The target is a NIPSNAP family protein from Pseudomonas. The site approached by this nanobody (VHH) is a mostly helical surface, with a loop and a strand alongside it.

Target sequence: MITCHVRYAIDPYQLPAFESYSRQWIGVVTRMGGQHHGYFLPAEGANNIAYCLFSFANLAEYERYRKESELDEECIRLVAEATQQRFILSYERTFLRPVLD

Starting nanobody: QVKLEESGGGLVQAGRSLRLSCAASEHISSRTLMGWFRQAPGKERESVAVIALRNGKTSYADSVKGRFTISRDNAKKTLYLQMNSLKPEDTAVYYCAAFLFWSVDIFSWGQGTQVTVSS

A model of the two together, with the target as the first chain:
């Protein structure tokens, strides 16, 4: 199993937009064969940093998910709106081996 | 640098049609998404229709599904928006844009074309 960790720098004035985007992406990952562990939005401390974690069986399945997303109507809409509204300022993606027990 | 230029806007009565065009100054990579966005007075700019250049897959805002059609002509490097059954709430400045799926990289935006729908 491989876990993707994403750290987002977000516009703190657009947290509701990022939250809506996040809820929809949870559904996307799940229907494309992934396990989503959640989005984590600012609560205390920095007001502009959010995280998400999701897993696939391996990197080949993660790559399949990425290619399918590029051709998916819901994903295209989500990306177009996020890009236009600019609530994601930057991100970094890290792939990790999970220890869940 | 890709330049985008919109045309085809105007004043029309509700229920009628318009076709918007967006000409690109140069060839755009097949990895690019292109789309139409609109901004009504006092409102935020919103996505209307998007097409993935790689395979022609489209996405539409719910408010325009069944009425608007996005298409392209690769030979002429032109993106189209066919707008049928226009409503007063479709009144806005319409913008053409080009962007990448997995990047927060720079949009290329057109200057916009006004569409006004009277009742």
């Amino acid at each position: 199993m491989i876990t993707c960790h994403v750290r987002y720098a977000i516009d703190p004035y657009q947290l509701p937009a990022f939250e809506s985007y996040s809820r929809q992406w949870i559904g996307v990952v799940t229907r494309m064969g992934g396990q989503h562990h959640g989005y984590f939005l600012p609560a205390e401390g920095a007001n502009n940093i959010a995280y998400c974690l999701f897993s696939f069986a391996n990197l080949a399945e993660y790559e399949r998910y990425r290619k399918e997303s590029e051709l998916d109507e819901e994903c295209i809409r989500l990306v177009a709106e996020a890009t236009q509204q600019r609530f994601i300022l930057s991100y970094e993606r890290t792939f990790l081996r999970p220890v869940l027990d | 640098q890709v330049k985008l230029e919109e045309s085809g806007g105007g004043l029309v009565q509700a229920g009628r049609s318009l076709r918007l065009s967006c000409a690109a100054s140069e060839h755009i990579s097949s990895r690019t998404l292109m789309g139409w966005f609109r901004q009504a007075p006092g409102k935020e700019r919103e996505s209307v229709a998007v097409i993935a250049l790689r395979n022609g897959k489209t996405s539409y805002a719910d408010s325009v599904k069944g009425r608007f059609t996005i298409s392209r002509d690769n030979a002429k490097k032109t993106l189209y928006l066919q707008m049928n059954s226009l409503k007063p709430e479709d009144t806005a400045v319409y913008y053409c844009a080009a962007f990448l799926f997995w990047s927060v990289d720079i949009f290329s935006w057109g200057q916009g074309t006004q569409v006004t729908v009277s009742s």

All structures and binding effects here were inferred by computation, not observed in experiments. Numbering runs sequentially along each chain and follows no antibody scheme. Each mutant was built on the best design so far, called the template, and every replacement is in the binder.

## Mutant 1: L33M and S59R

L33 in CDR1 and S59 in CDR2 both rested against target I76, and S59 also hydrogen-bonded to the backbone of target E73. The mutant was predicted to bind less favorably than the template. It had no reliable pose, so crowding by the longer side chains is only a guess.

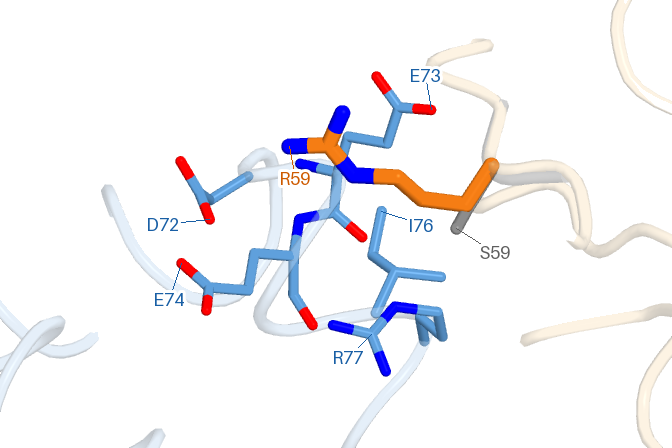
S59R overlaid on the template's pose near target E73, I76 and R77, with the old side chain gray, the new one orange and target residues blue. The close-ups each come from a single predicted structure, whose polar contacts are dashed; the discussion ignores those that don't recur across predictions.

## Mutant 2: F107Y

F107 in CDR3 had no lasting contact with the target. The predicted interaction was essentially unaffected, and the template stayed. Tyrosine made no steady contact either, so its added hydroxyl probably had little to act on.

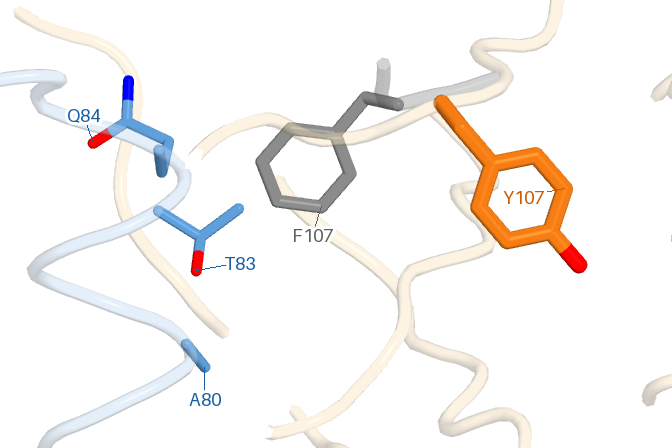
F107Y with target A80, T83 and Q84.

## Mutant 3: L100F and F101G

In CDR3, L100 only grazed target V79, while F101 lay against target S69, E70, C75, I76 and V79. The mutant was predicted to underperform the template badly and could not be placed with confidence. Losing the well-packed ring is the likelier cause, though the replacements were not separated.

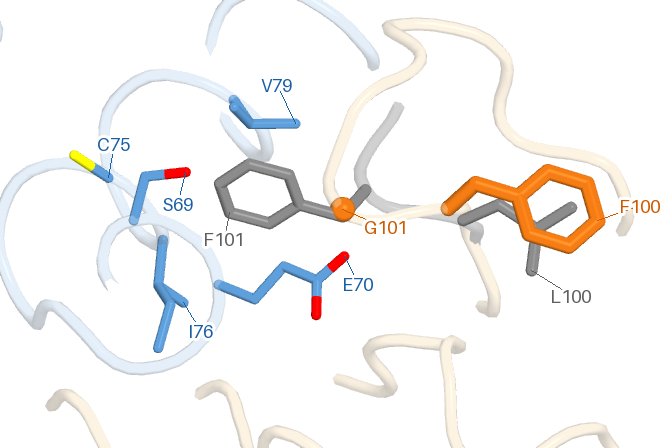
F101G and L100F with target E70, C75, I76 and V79.

## Mutant 4: S29D and D105E

Neither S29 in CDR1 nor D105 in CDR3 touched the target consistently. The mutant was computed to bind more favorably and became the template. D29 remained out of contact, and the longer E105 just brushed target T83, which hardly explains the gain.

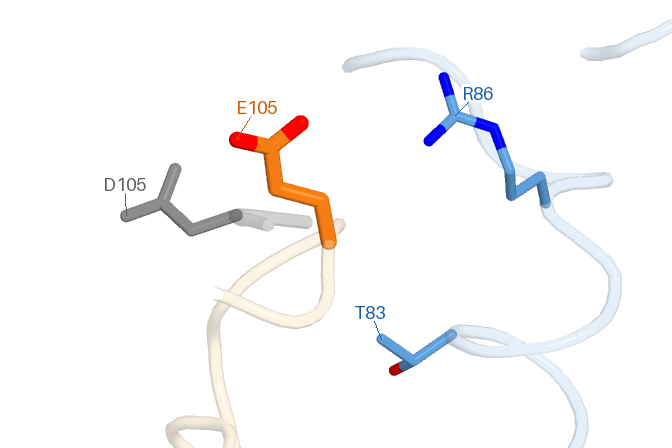
D105E with target T83 and R86.

## Mutant 5: V50G and S59K

V50 in CDR2 leaned on target I76, and S59 on target E73 and I76. The predicted interaction suffered greatly, and no convincing pose emerged. Glycine may have removed useful hydrophobic packing, lysine may have fitted poorly, or both.

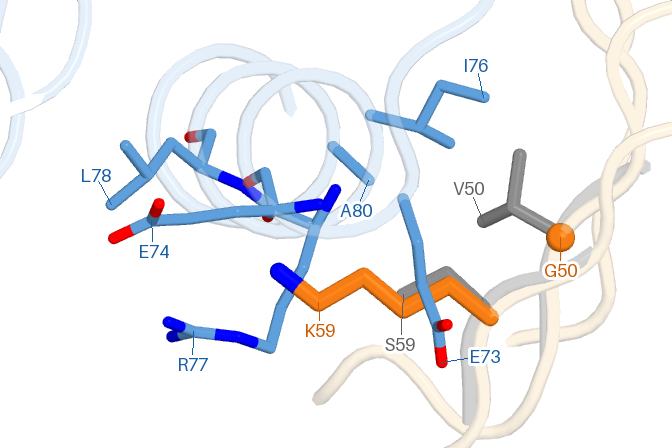
S59K and V50G overlaid on the template's pose near target E73, I76 and R77.

## Mutant 6: F101M

In this template, the F101 ring touched target W25, S69, E70, C75, I76 and V79. The binder bearing methionine fell far short of the template in the predictions, with no dependable pose. Methionine is hydrophobic too, so this single replacement suggests that the patch needs the shape of a broad, rigid ring.

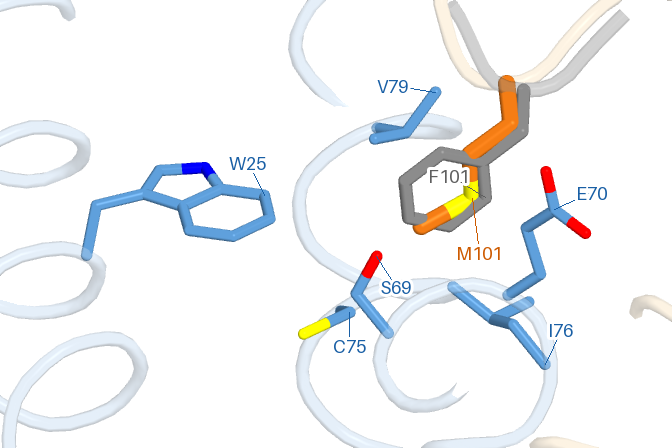
F101M with target W25, C75, I76 and V79.

## Mutant 7: S59D and S103A

S59 sat against target E73 and I76, while S103 in CDR3 skimmed target T83. The mutant was predicted to bind far less favorably than the template. Its placement was uncertain. Repulsion between the new aspartate and target E73 is plausible, but S103A may have contributed.

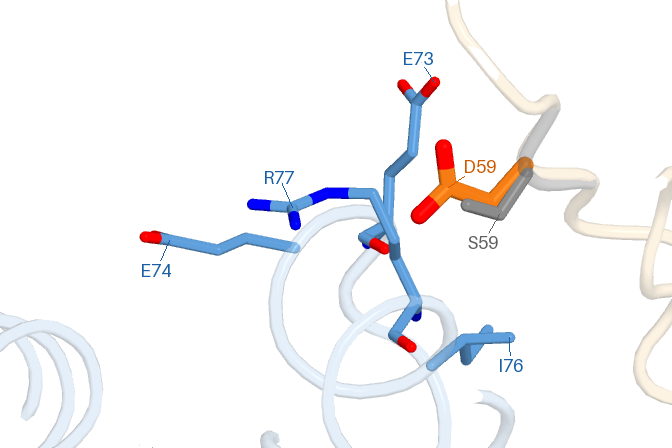
S59D overlaid on the template's pose near target E73, E74 and I76.

## Mutant 8: S59E and F101M

S59 bordered target E73 and I76, and F101 covered the patch around target C75 and V79. The computed interaction suffered severely, again without a trustworthy pose. F101M had caused a large predicted loss on its own, so this says little about glutamate.

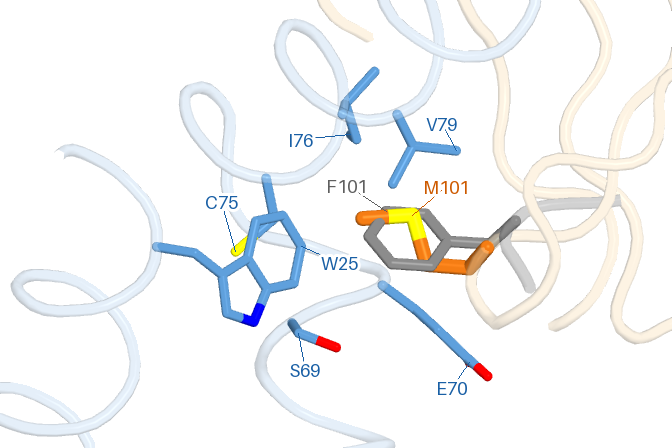
F101M with target S69, E70, C75 and V79.

## Mutant 9: F99W and F101M

F99 in CDR3 contacted target A80, next to the patch under binder F101. The mutant was predicted to underperform the template. W99 only grazed target V79, and M101 kept target E70, C75 and V79 but lost W25, S69 and I76. Other binder contacts with target I76 and Q84 also disappeared. The setback was smaller than with F101M alone, so tryptophan may have partly compensated, although the contacts do not show how.

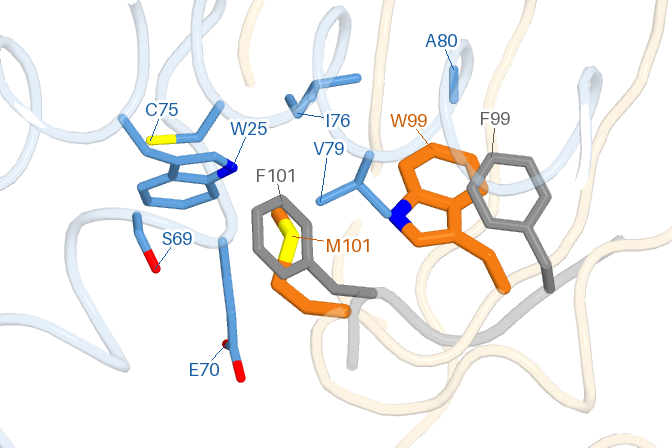
F101M and F99W with target E70, C75, V79 and A80.

## Mutant 10: R31K

R31 in CDR1 had no steady partner on the target. The lysine mutant was predicted to bind more favorably, and it became the template. K31 kept the positive charge and had no steady partner either, leaving the gain unexplained.

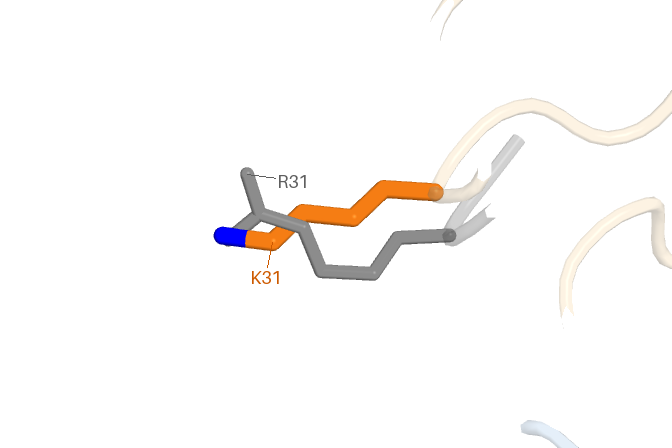
R31K, with no target residue near enough to draw.

## Mutant 11: V50D and N55G

In CDR2, V50 met target I76 and N55 met target L71. The predicted interaction suffered. D50 stayed against I76 and formed a salt bridge with target R77, which also gained a hydrogen bond from binder S47. However, G55 scarcely reached L71, and binder I106 lost target Q84. The new polar contacts may not have repaid the lost packing and the cost of stripping water from a carboxylate.

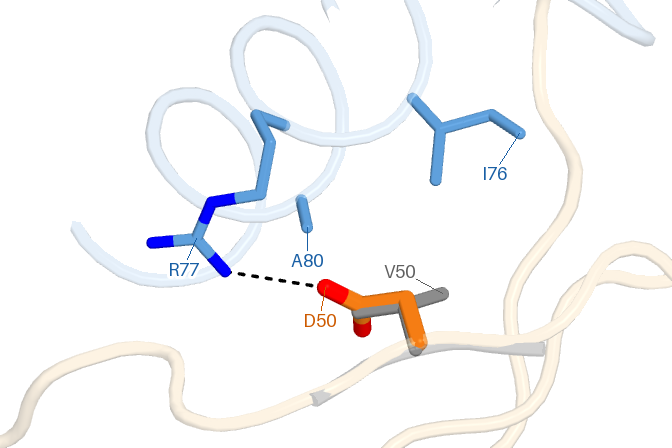
V50D with target I76, R77 and A80.

## Mutant 12: S103N and I106V

In CDR3, S103 lightly touched target T83, and I106 lay against target T83 and Q84. The modelled binder underperformed the template. N103 made only glancing contact with target T83 and Y91, V106 kept T83 alone, and binder S47 lost its hold on target E81. Valine's shorter reach may account for part of the loss.

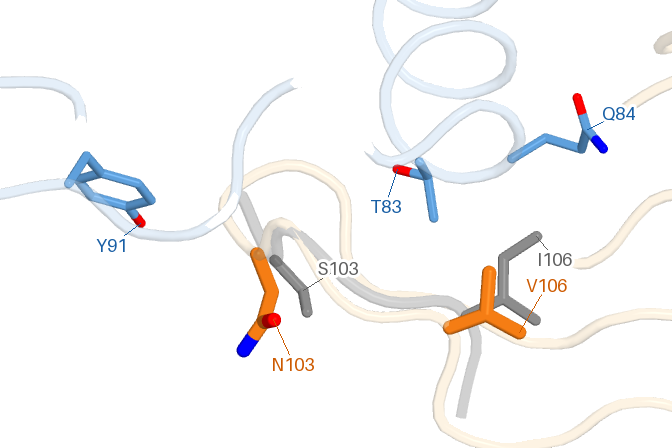
I106V and S103N with target T83, Q84 and Y91.

## Mutant 13: K57D and I106P

K57 in CDR2 lay along target L71 and I76, and I106 against target T83 and Q84. The mutant was predicted to bind far more favorably, and both replacements entered the template.

Locally this is puzzling, since D57 sat near the like charge of target E73 and P106 had no steady contact. But the whole pose shifted. Binder K31 gained a salt bridge to target E70 and binder L33 reached target V79, while framework F37 and R45 let go of target Q84. Proline restricts the backbone and may have favored this new seating, although neither replacement was tested alone.

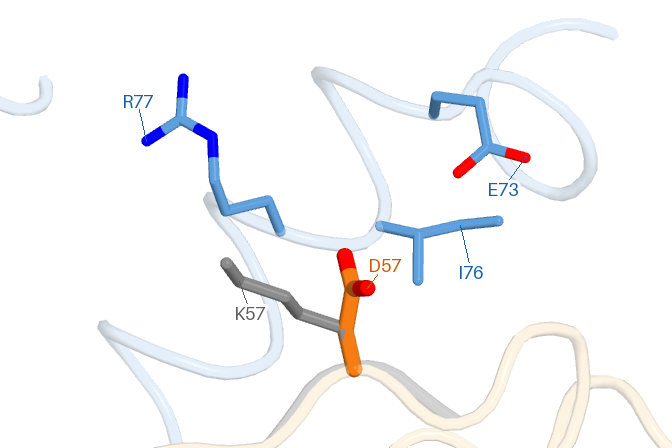
K57D near target E73, I76 and R77, with the old binder overlaid on the new pose.

## Mutant 14: K31I and S59D

K31 now paired with target E70, while S59 contacted target E81 and hydrogen-bonded to target Q84. The predicted interaction suffered heavily, and no reliable pose was found. Isoleucine cannot form the salt bridge, and aspartate would put a negative charge beside E81, so either could be responsible.

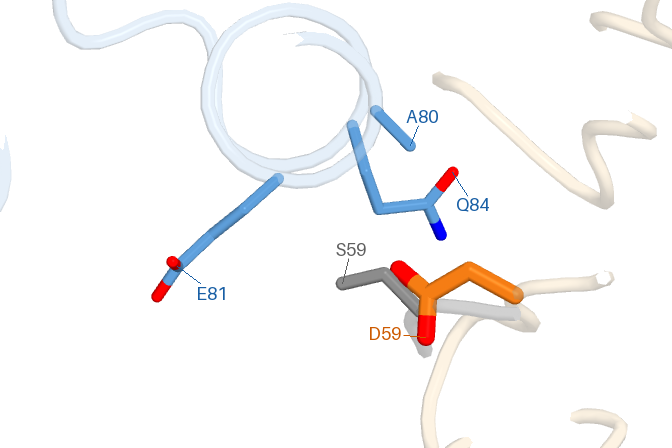
S59D with target A80, E81 and Q84.

## Mutant 15: L33D and V50S

L33 covered target V79 and A80, and V50 covered target A80, T83 and Q84. The mutant was computed to perform far below the template and had no well-defined pose. A charged and a polar side chain probably made poor partners for the nonpolar face of this helix.

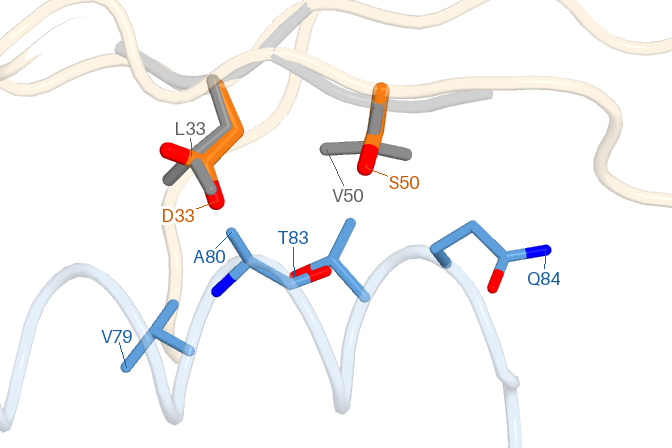
V50S and L33D overlaid on the template's pose near target V79, A80, T83 and Q84.

## Mutant 16: S59W and W102Y

S59 hydrogen-bonded to target Q84. W102 in CDR3 nestled against target W25, R66 and S69, with a hydrogen bond to target E70 and a backbone one to target Y91. The mutant was computed to bind less favorably than the template.

Y102 kept the backbone bond but hydrogen-bonded to S69 in place of E70. W59 spread over target R77, A80, E81 and Q84 without serine's hydrogen bond, and binder K31, V50 and N55 each lost some packing. A looser grip on E70 or the bulk at position 59 could explain the result.

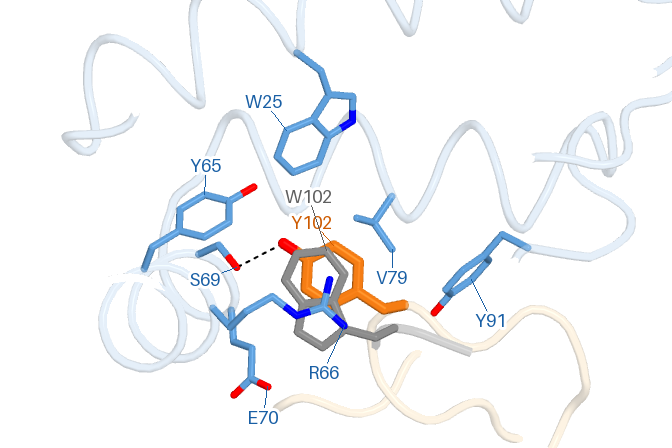
W102Y with target W25, R66, S69, E70 and Y91.

## Mutant 17: S59K and V104I

S59 adjoined target E81 and Q84. V104 in CDR3 fitted against target I88, L89 and Y91 and made a backbone hydrogen bond to target R86. The computed interaction suffered. The binder adopted a different pose, with K59 on target L71 and I104 touching only Y91. One or both larger side chains may have been incompatible with the earlier seating.

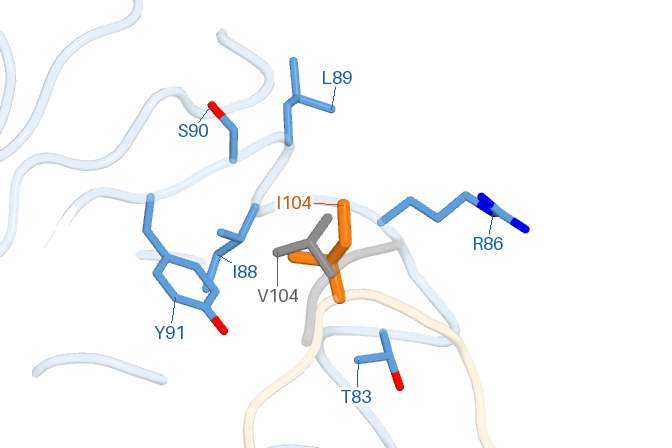
V104I with target R86, I88, L89 and Y91.

## Mutant 18: V104N

This time V104, with its hydrophobic contacts to target I88, L89 and Y91, was replaced alone. The binder was predicted to underperform the template. N104 kept Y91 and hydrogen-bonded to the I88 backbone, but the other packing and the bond to target R86 were gone, as was the salt bridge from binder K31 to target E70. This spot appears to prefer a compact nonpolar side chain.

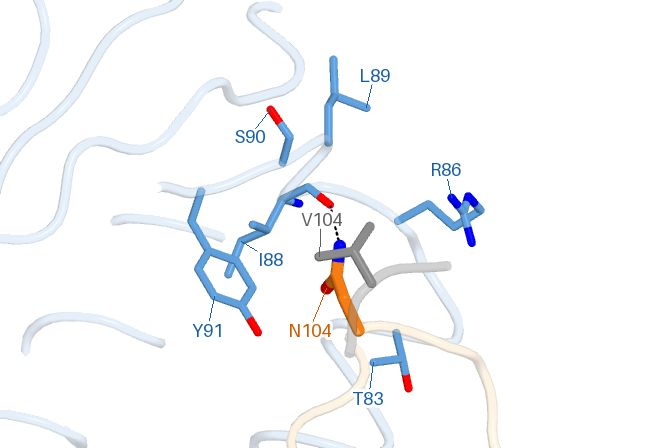
V104N with target R86, I88, L89 and Y91.

## Mutant 19: F99Y and F101Y

F99 rested on target T83, and F101 on target S69, E70, C75, I76 and V79. The mutant was predicted to bind far less favorably than the template. Y99 retained T83, but Y101 kept only E70 and V79, and binder W102 lost its S69 contact and E70 hydrogen bond. That pattern suggests a poorly accommodated hydroxyl at position 101, though F99Y cannot be ruled out.

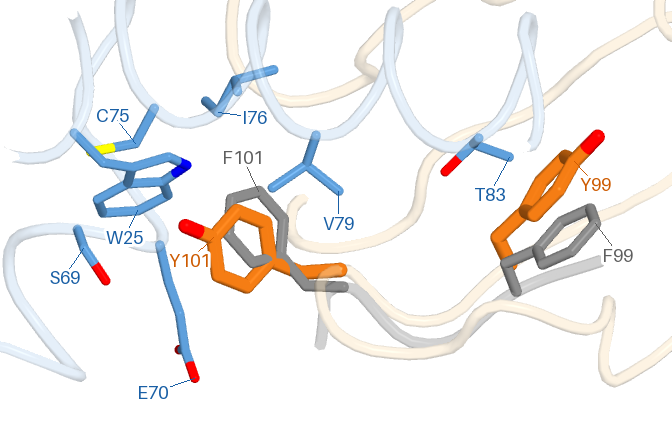
F101Y and F99Y with target E70, C75, I76, V79 and T83.

## The best design and what the target favors

Mutant 13 was the best overall, carrying S29D, R31K, K57D, D105E and I106P. It was predicted to bind far better than the starting nanobody, through a confidently modelled interface.

Final sequence: QVKLEESGGGLVQAGRSLRLSCAASEHIDSKTLMGWFRQAPGKERESVAVIALRNGDTSYADSVKGRFTISRDNAKKTLYLQMNSLKPEDTAVYYCAAFLFWSVEPFSWGQGTQVTVSS

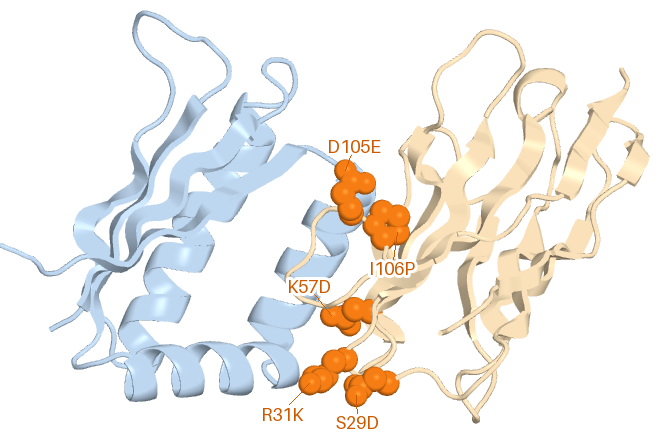
The final complex, with the target pale blue, the binder pale orange and side chains that differ from the start as orange spheres.

The predictions favor an interface built around CDR3: phenylalanine at 101 against target C75, I76 and V79, tryptophan at 102 bonding to target E70 and Y91, and valine at 104 against target I88, L89 and Y91. In support, they favor nonpolar binder L33, V50 and F99 along the helix, lysine at 31 paired with target E70, and a small serine at 59 bonding to target Q84. Binder D57 with P106, and D29 with E105, are best kept as pairs, since their predicted benefits were never separated.

The changes to avoid are removing or altering the ring at 101 and putting polar groups on the hydrophobic contacts, even where they gain a hydrogen bond or salt bridge. Charged or bulky residues at 59 also look risky: every mutant carrying one was predicted to bind worse, although each included a second replacement.